# Point variants of a minibinder against RimM

The target was bacterial ribosome maturation factor RimM.

Target sequence: MYSEEQLVKPDYPGECINIGKILRPRGVCGEVKVLPLTDIPGRFNQLDEVYVEMAADETWTLVIEEVRSYKGCVYLRFQGLDSVEAVEALRGKYLQVERTQSPELPENEFYHFEIIGAAVYTEEDLYLGTVSEIIETGAHDIFVVQGVEREYLIPFHPDFVTYIDRKAARITVHPLEGLLDL

Starting minibinder sequence: ERRVRRPPASDRPWAERLGDILGDDPQYRGYMRDGEAGRISEEEAERRVRRHLVDRLRYLRAEEDRRPQ

Predicted starting complex, target first:
Amino acid sequence: MYSEEQLVKPDYPGECINIGKILRPRGVCGEVKVLPLTDIPGRFNQLDEVYVEMAADETWTLVIEEVRSYKGCVYLRFQGLDSVEAVEALRGKYLQVERTQSPELPENEFYHFEIIGAAVYTEEDLYLGTVSEIIETGAHDIFVVQGVEREYLIPFHPDFVTYIDRKAARITVHPLEGLLDL
Amino acid sequence: ERRVRRPPASDRPWAERLGDILGDDPQYRGYMRDGEAGRISEEEAERRVRRHLVDRLRYLRAEEDRRPQ
């Protein structure tokens, strides 16, 4: 069901997080194949609704009726969308949740959206910049910190990142001698 | 909703903790062996491993810039 009230994202401007990309319709009953953009196990089974930005000023709220997982992909079917024709417009669109719908994490885990944009200081309160990117290496992730004149590369490891204040969006680092010369 | 995980703190020597960051890079292991064998001082081994870490981070950064993402 897609009334005008359900098609318009209410007062949550720009605070949505992509959790999947609709690749294509599957079968003839309105199922779609989705590439997950979340690493939270069973994420789509935890959700009743998702948002889809259809255009710059048009957002649909879709009610999830069925979820099926297979080989790293997710297959969804939405209430009221029961045919290939009904879901064709969703091809290539992103499934979103509000940022506040993301589950609370253990103390040693952080979302990318908590880290990117955070202010980075040394333990002596020297401001280095803000996190602009996270490089995933398989072993340890690396925070790319964009300063005024230079870029710093800080491995996410207790020896280098000593504290993250989620509420203040502030990261405290203890960089090894030489890392600040990058 | 991508996540980063902080590795647990370790009571291992500093040189092994850097190995966790650097992976199985054989150049770093050479400096570690030389320090353990006494062929260079522990201070010099640490300095060489730090320089290798900086070089590795610069390399990974350059690789990321080349990716079509």
């Amino acid at each position: 069901m897609y009334s005008e009230e359900q098609l318009v994202k209410p007062d949550y401007p720009g605070e949505c997080i992509n959790i999947g990309k609709i690749l294509r319709p599957r079968g003839v009953c309105g199922e779609v194949k989705v590439l997950p953009l979340t690493d939270i196990p069973g994420r789509f089974n935890q959700l009743d609704e998702v948002y889809v930005e259809m255009a710059a000023d048009e957002t649909w709220t879709l009610v999830i009726e069925e979820v099926r997982s297979y080989k790293g992909c997710v297959y969804l079917r939405f209430q009221g969308l029961d045919s290939v024709e009904a879901v064709e417009a969703l091809r290539g669109k992103y499934l979103q949740v509000e940022r506040t719908q993301s589950p609370e994490l253990p103390e040693n885990e952080f979302y990318h959206f908590e880290i990117i944009g955070a202010a980075v200081y040394t333990e002596e309160d020297l401001y280095l910049g803000t996190v602009s990117e996270i490089i995933e290496t398989g072993a340890h992730d690396i925070f790319v910190v964009q300063g005024v004149e230079r870029e710093y590369l800080i491995p996410f490891h207790p020896d280098f990142v000593t504290y993250i204040d989620r509420k203040a969006a502030r990261i405290t680092v203890h960089p090894l001698e030489g890392l600040l010369d990058l | 909703e991508r996540r980063v995980r902080r590795p647990p703190a370790s009571d291992r020597p500093w040189a092994e903790r850097l190995g966790d960051i650097l992976g199985d890079d054989p150049q770093y292991r050479g400096y570690m062996r030389d320090g353990e064998a006494g062929r260079i001082s522990e201070e010099e081994a640490e300095r060489r491993v730090r320089r290798h870490l900086v070089d590795r981070l610069r390399y990974l950064r350059a690789e990321e810039d080349r990716r079509p993402q």

All structures and binding outcomes described here were predicted by computation, and none was measured.

1. The mutation E64R, in helix 3 of the binder, increased predicted affinity over the starting design. The glutamate had rested against target I135. Arginine kept that contact and formed salt bridges with target E133 and E151, suggesting that a positive charge suited this acidic patch better than a negative one. The variant became the running best.

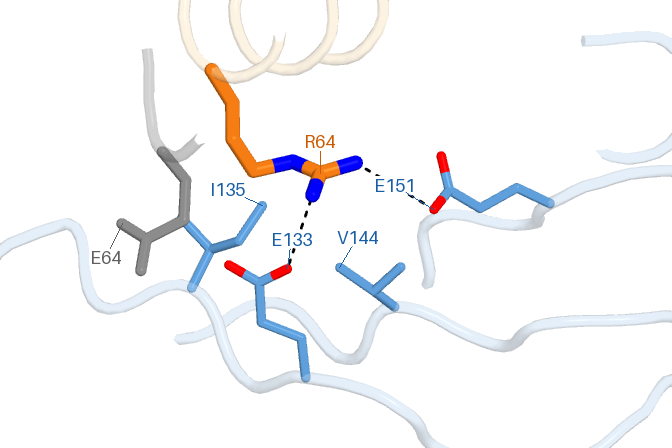
E64R, with the old side chain in gray, the new one in orange, and target E133, I135, V144 and E151 in blue. These views use one predicted model apiece and draw its polar contacts as dashes; the text counts only contacts that most of the models share.

2. R3W, in the binder's strand, left computed binding about level with the running best and was not kept. Tryptophan gave up the arginine's salt bridges to target D39 and E109, but stayed against D39, L105 and Y111 and hydrogen-bonded to E109. Packing by the large ring may have offset the lost charge pairing.

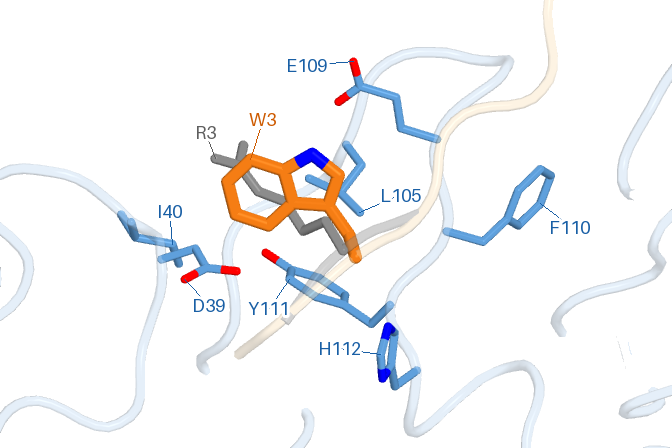
R3W with target D39, I40, L105, E109 and Y111.

3. R17L, in helix 1, was strongly disfavored by the calculation, and R17 was retained. The arginine had made a salt bridge with target D159 and a backbone hydrogen bond to H157. Leucine touched both residues but made neither bond, and binder L18 lost its contact with target F160. This loop of RimM appeared to need a polar, probably cationic, partner at position 17.

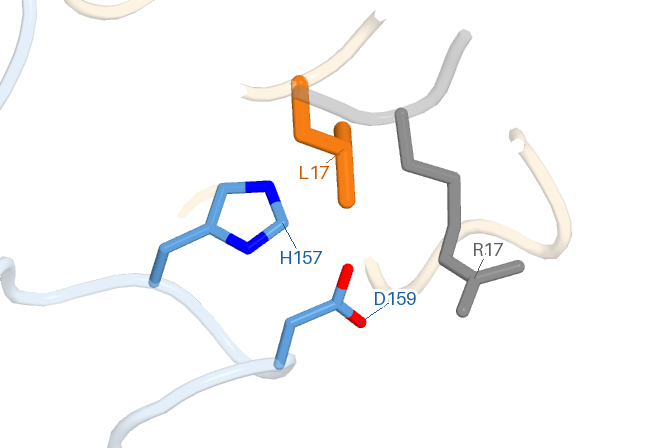
R17L beside target H157 and D159.

4. With R50K, in helix 3, predicted affinity was essentially unchanged, so the running best stood. Lysine lay against target L176, as arginine had, and added a salt bridge to E177, while binder R61 lost a hydrogen bond to the backbone of target L182. The two long, basic side chains seemed interchangeable here.

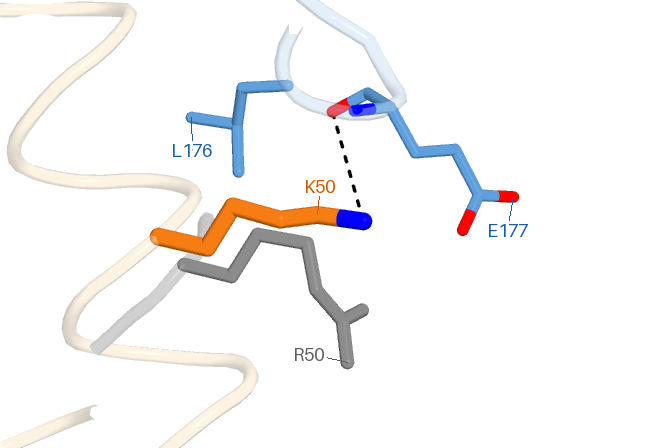
R50K near target L176 and E177.

5. E1K, at the binder's N-terminus, made no appreciable difference to the modelled interaction and was set aside. The glutamate had formed a salt bridge with target R43, hydrogen-bonded to L37, T38 and S102, and nestled among I19, I40 and Y111. Lysine only grazed Y111, and binder R3 lost its hydrogen bonds and packing with target D39. The contacts did not explain why so much could be lost at no evident cost.

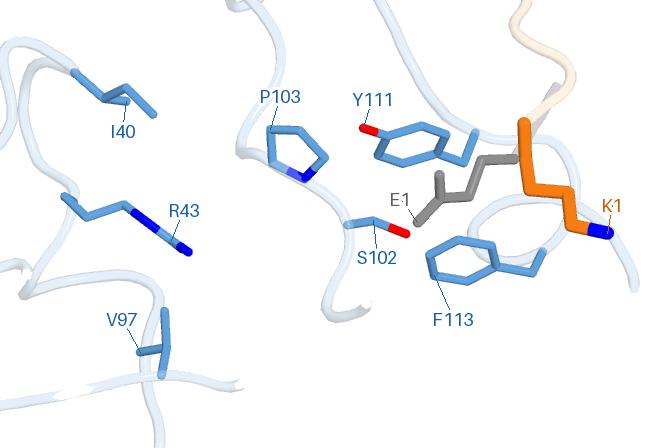
E1K with target I40, R43, S102 and Y111.

6. Computed binding for L18M, in helix 1, went up. Leucine had contacted target F160, whereas methionine lay against both F160 and D159, perhaps because its longer, flexible side chain followed the loop more closely. Elsewhere, binder E1 gained a backbone hydrogen bond with target D39, and binder R64 reached target V144. This variant, carrying E64R and L18M, became the running best.

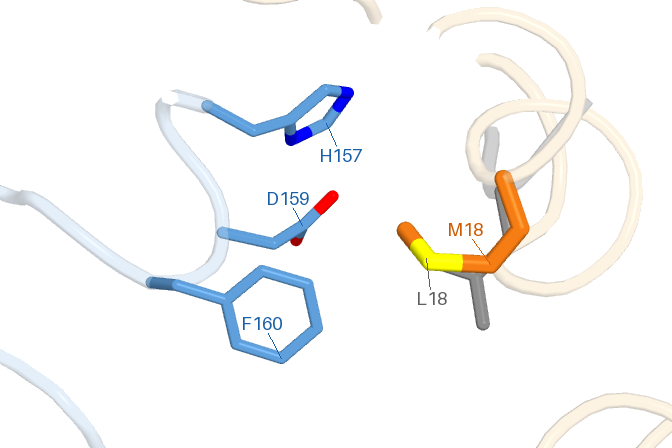
L18M beside target H157, D159 and F160.

7. The R50V variant was expected to be a weaker binder than the new running best and was dropped. Valine still touched target L176, but neighboring binder L53 no longer did, and binder A9 parted from target P158. Since lysine had been tolerated, the position may prefer a long or positively charged side chain. The low helix propensity of β-branched valine could also have contributed.

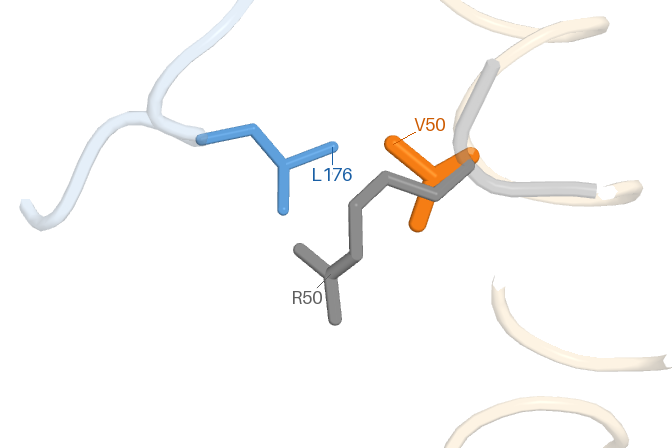
R50V next to target L176.

8. I21F, in helix 1, weakened the modelled interaction and was not adopted. Isoleucine had fitted among target H140, P155, H157 and F160. Phenylalanine preserved the contacts with H140 and P155, including a backbone hydrogen bond to H140, but met I142 in place of H157 and F160. The ring was probably too bulky to sit where isoleucine did.

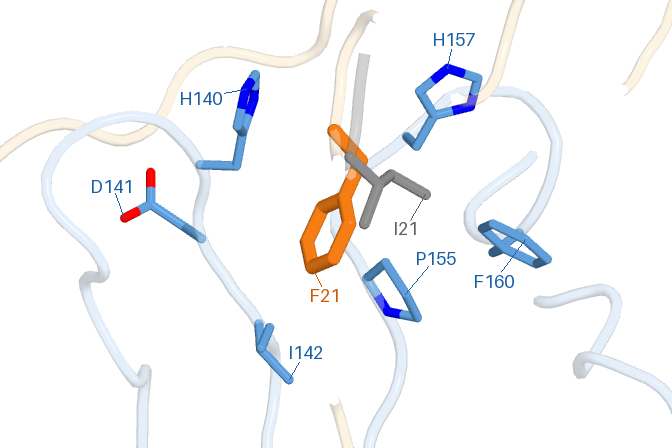
I21F among target H140, I142, P155, H157 and F160.

9. A9N, in the loop after the binder's strand, was neither favored nor disfavored by the calculation, and alanine stayed. Both residues leaned on target P158, and the added amide found no hydrogen-bonding partner on the target.

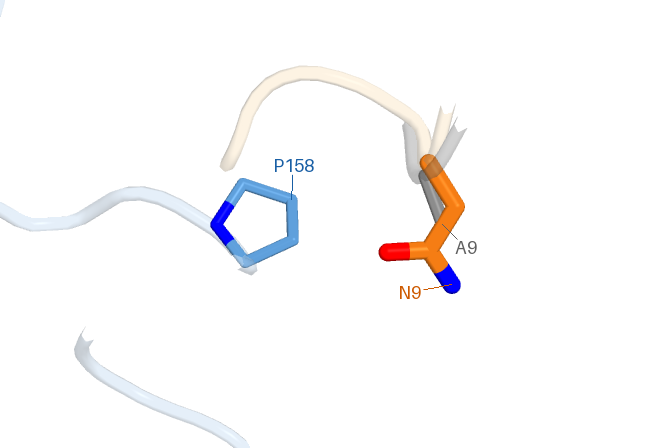
A9N next to target P158.

10. After R5S, in the strand, predicted affinity held steady, and the running best was unaltered. Arginine had formed a salt bridge with target E109, whereas serine made only glancing contact with N108, E109, D141 and F156. That ion pair apparently contributed little, as is common for salt bridges open to water.

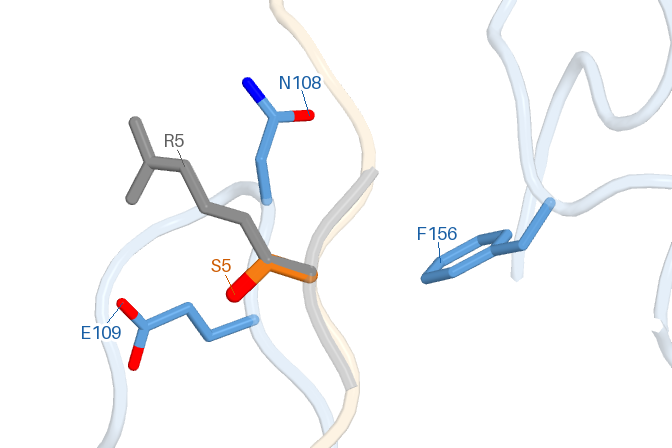
R5S with target N108, E109 and F156.

11. D20H, in helix 1, gave about the same computed binding and was not carried forward. Aspartate had hydrogen-bonded to target H157, while histidine merely brushed A139, H140 and H157. New contacts from binder L60 to target I135 and L153 may have compensated, or the hydrogen bond may have been worth little.

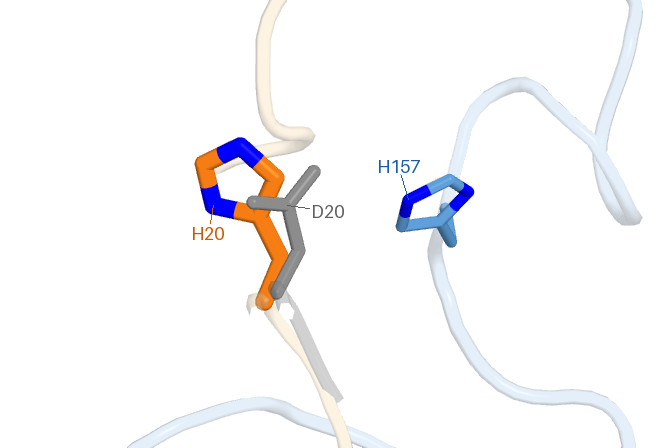
D20H beside target H157.

12. The V54A variant, altered in helix 3, was expected to bind about as well as the running best and did not replace it. Trimming valine to alanine left only a faint contact with target L176, which suggested that packing from this position was dispensable.

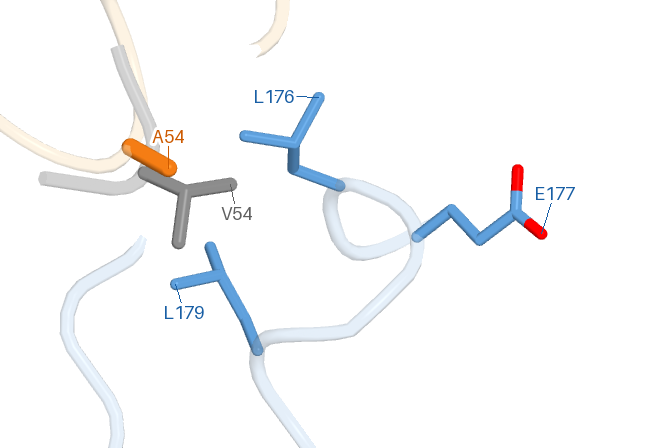
V54A near target L176, E177 and L179.

13. V54Q placed a longer, polar residue at the same site, and the modelled interaction was neither stronger nor weaker. Glutamine left target L176 and skimmed E177, G178 and L179, while binder W14 came into contact with L176. Together with the alanine result, this pointed to a permissive position. Valine was retained.

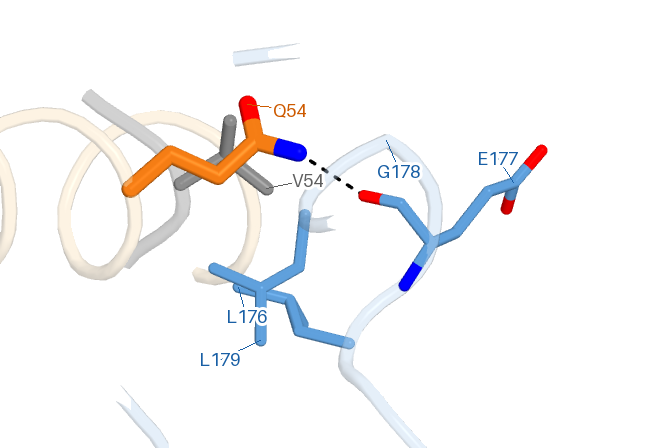
V54Q near target L176, E177, G178 and L179.

14. With I21Y, predicted affinity decreased sharply, and isoleucine was kept. Like phenylalanine, tyrosine contacted target H140, I142 and P155 and lost H157 and F160. It also forfeited the backbone hydrogen bond to H140, and binder D20 lost its hydrogen bond to target H157. Both aromatic rings thus seemed a poor fit, and accommodating the extra hydroxyl may have deepened the penalty.

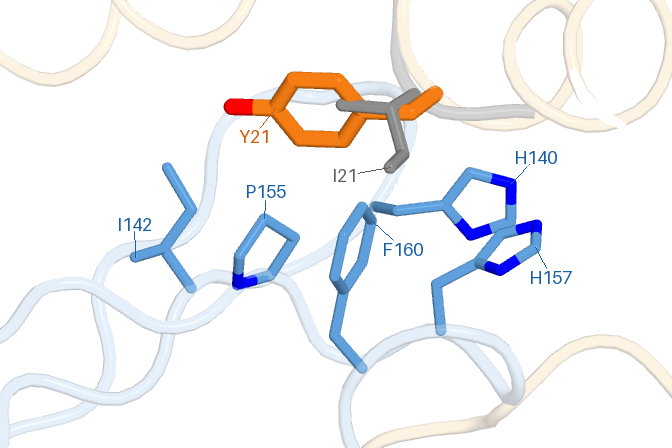
I21Y among target H140, I142, P155, H157 and F160.

15. R6Q, just past the strand, left computed binding much as it was and was not taken up. Glutamine maintained the backbone pairing with target N108, the packing against F156, H157 and P158, and the hydrogen bond to the V161 backbone. It also bonded to the H157 backbone. Reach and hydrogen bonding therefore appeared to matter more here than charge.

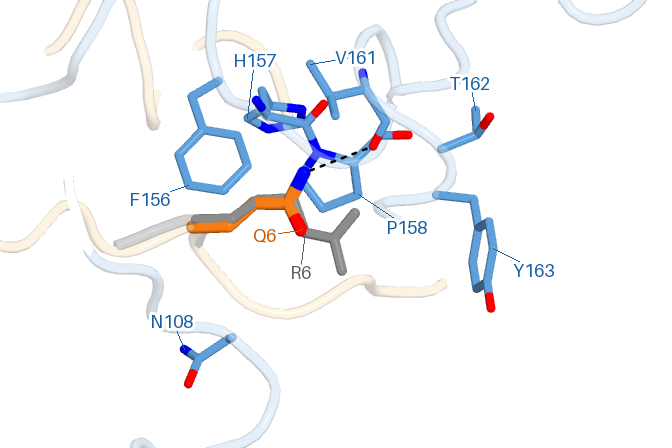
R6Q with target N108, F156, H157, P158 and V161.

16. E1W was disfavored by the calculation, so glutamate remained. Tryptophan reached target I17 and F113 but gave up the salt bridge with R43 and the hydrogen bonds to L37, D39 and S102. Binder R3 also lost hydrogen bonds and packing with target D39. Because E1K had shed similar interactions without penalty, these losses alone did not account for the result. The bulk of the indole ring may have been responsible.

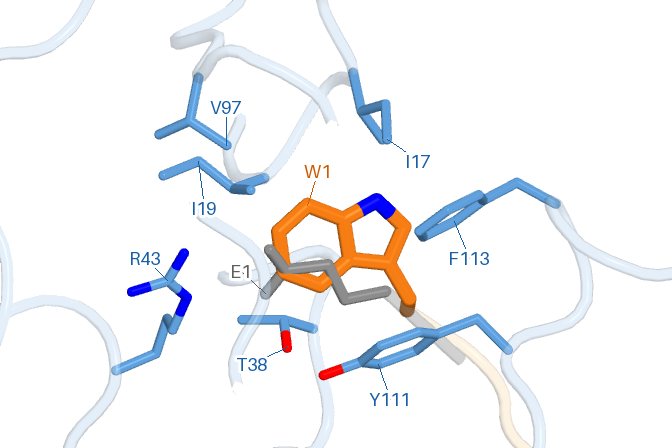
E1W with target I17, I19, T38, R43, Y111 and F113.

The best design overall was variant 6, which combined E64R and L18M and was expected to be a much stronger binder than the starting design.

Final sequence: ERRVRRPPASDRPWAERMGDILGDDPQYRGYMRDGEAGRISEEEAERRVRRHLVDRLRYLRAERDRRPQ

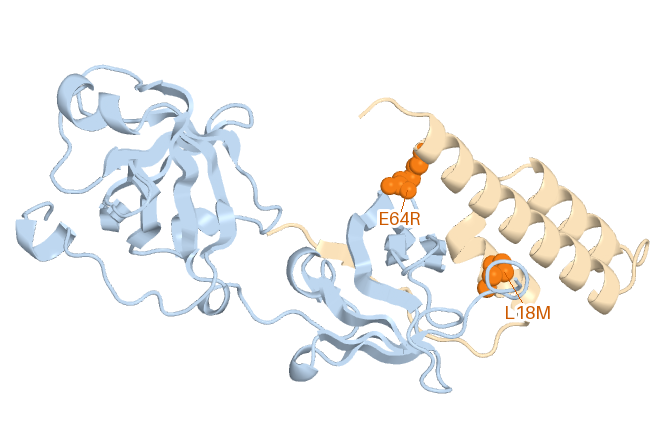
The final complex, with RimM in pale blue, the binder in pale orange, and the side chains from E64R and L18M as orange spheres.

The predictions favored a binder whose first helix fitted closely against the target's P155–F160 segment. This called for arginine at binder position 17 to pair with target D159, methionine at 18 to cover D159 and F160, and isoleucine at 21 to sit among H140, P155, H157 and F160. In helix 3, they favored arginine at 64, facing target E133 and E151, and a long, basic residue at 50, beside target L176.

The binder's N-terminal segment completed the modelled interface, with R2, V4 and R6 pairing backbone to backbone with target H112, F110 and N108, although positions 2 and 4 were never varied. The individual substitutions tried at binder positions 3, 5, 6, 9, 20 and 54 were tolerated, as was lysine at 1. The predictions argued most strongly against leucine at 17 and tyrosine at 21, and also against phenylalanine at 21, valine at 50 and tryptophan at 1.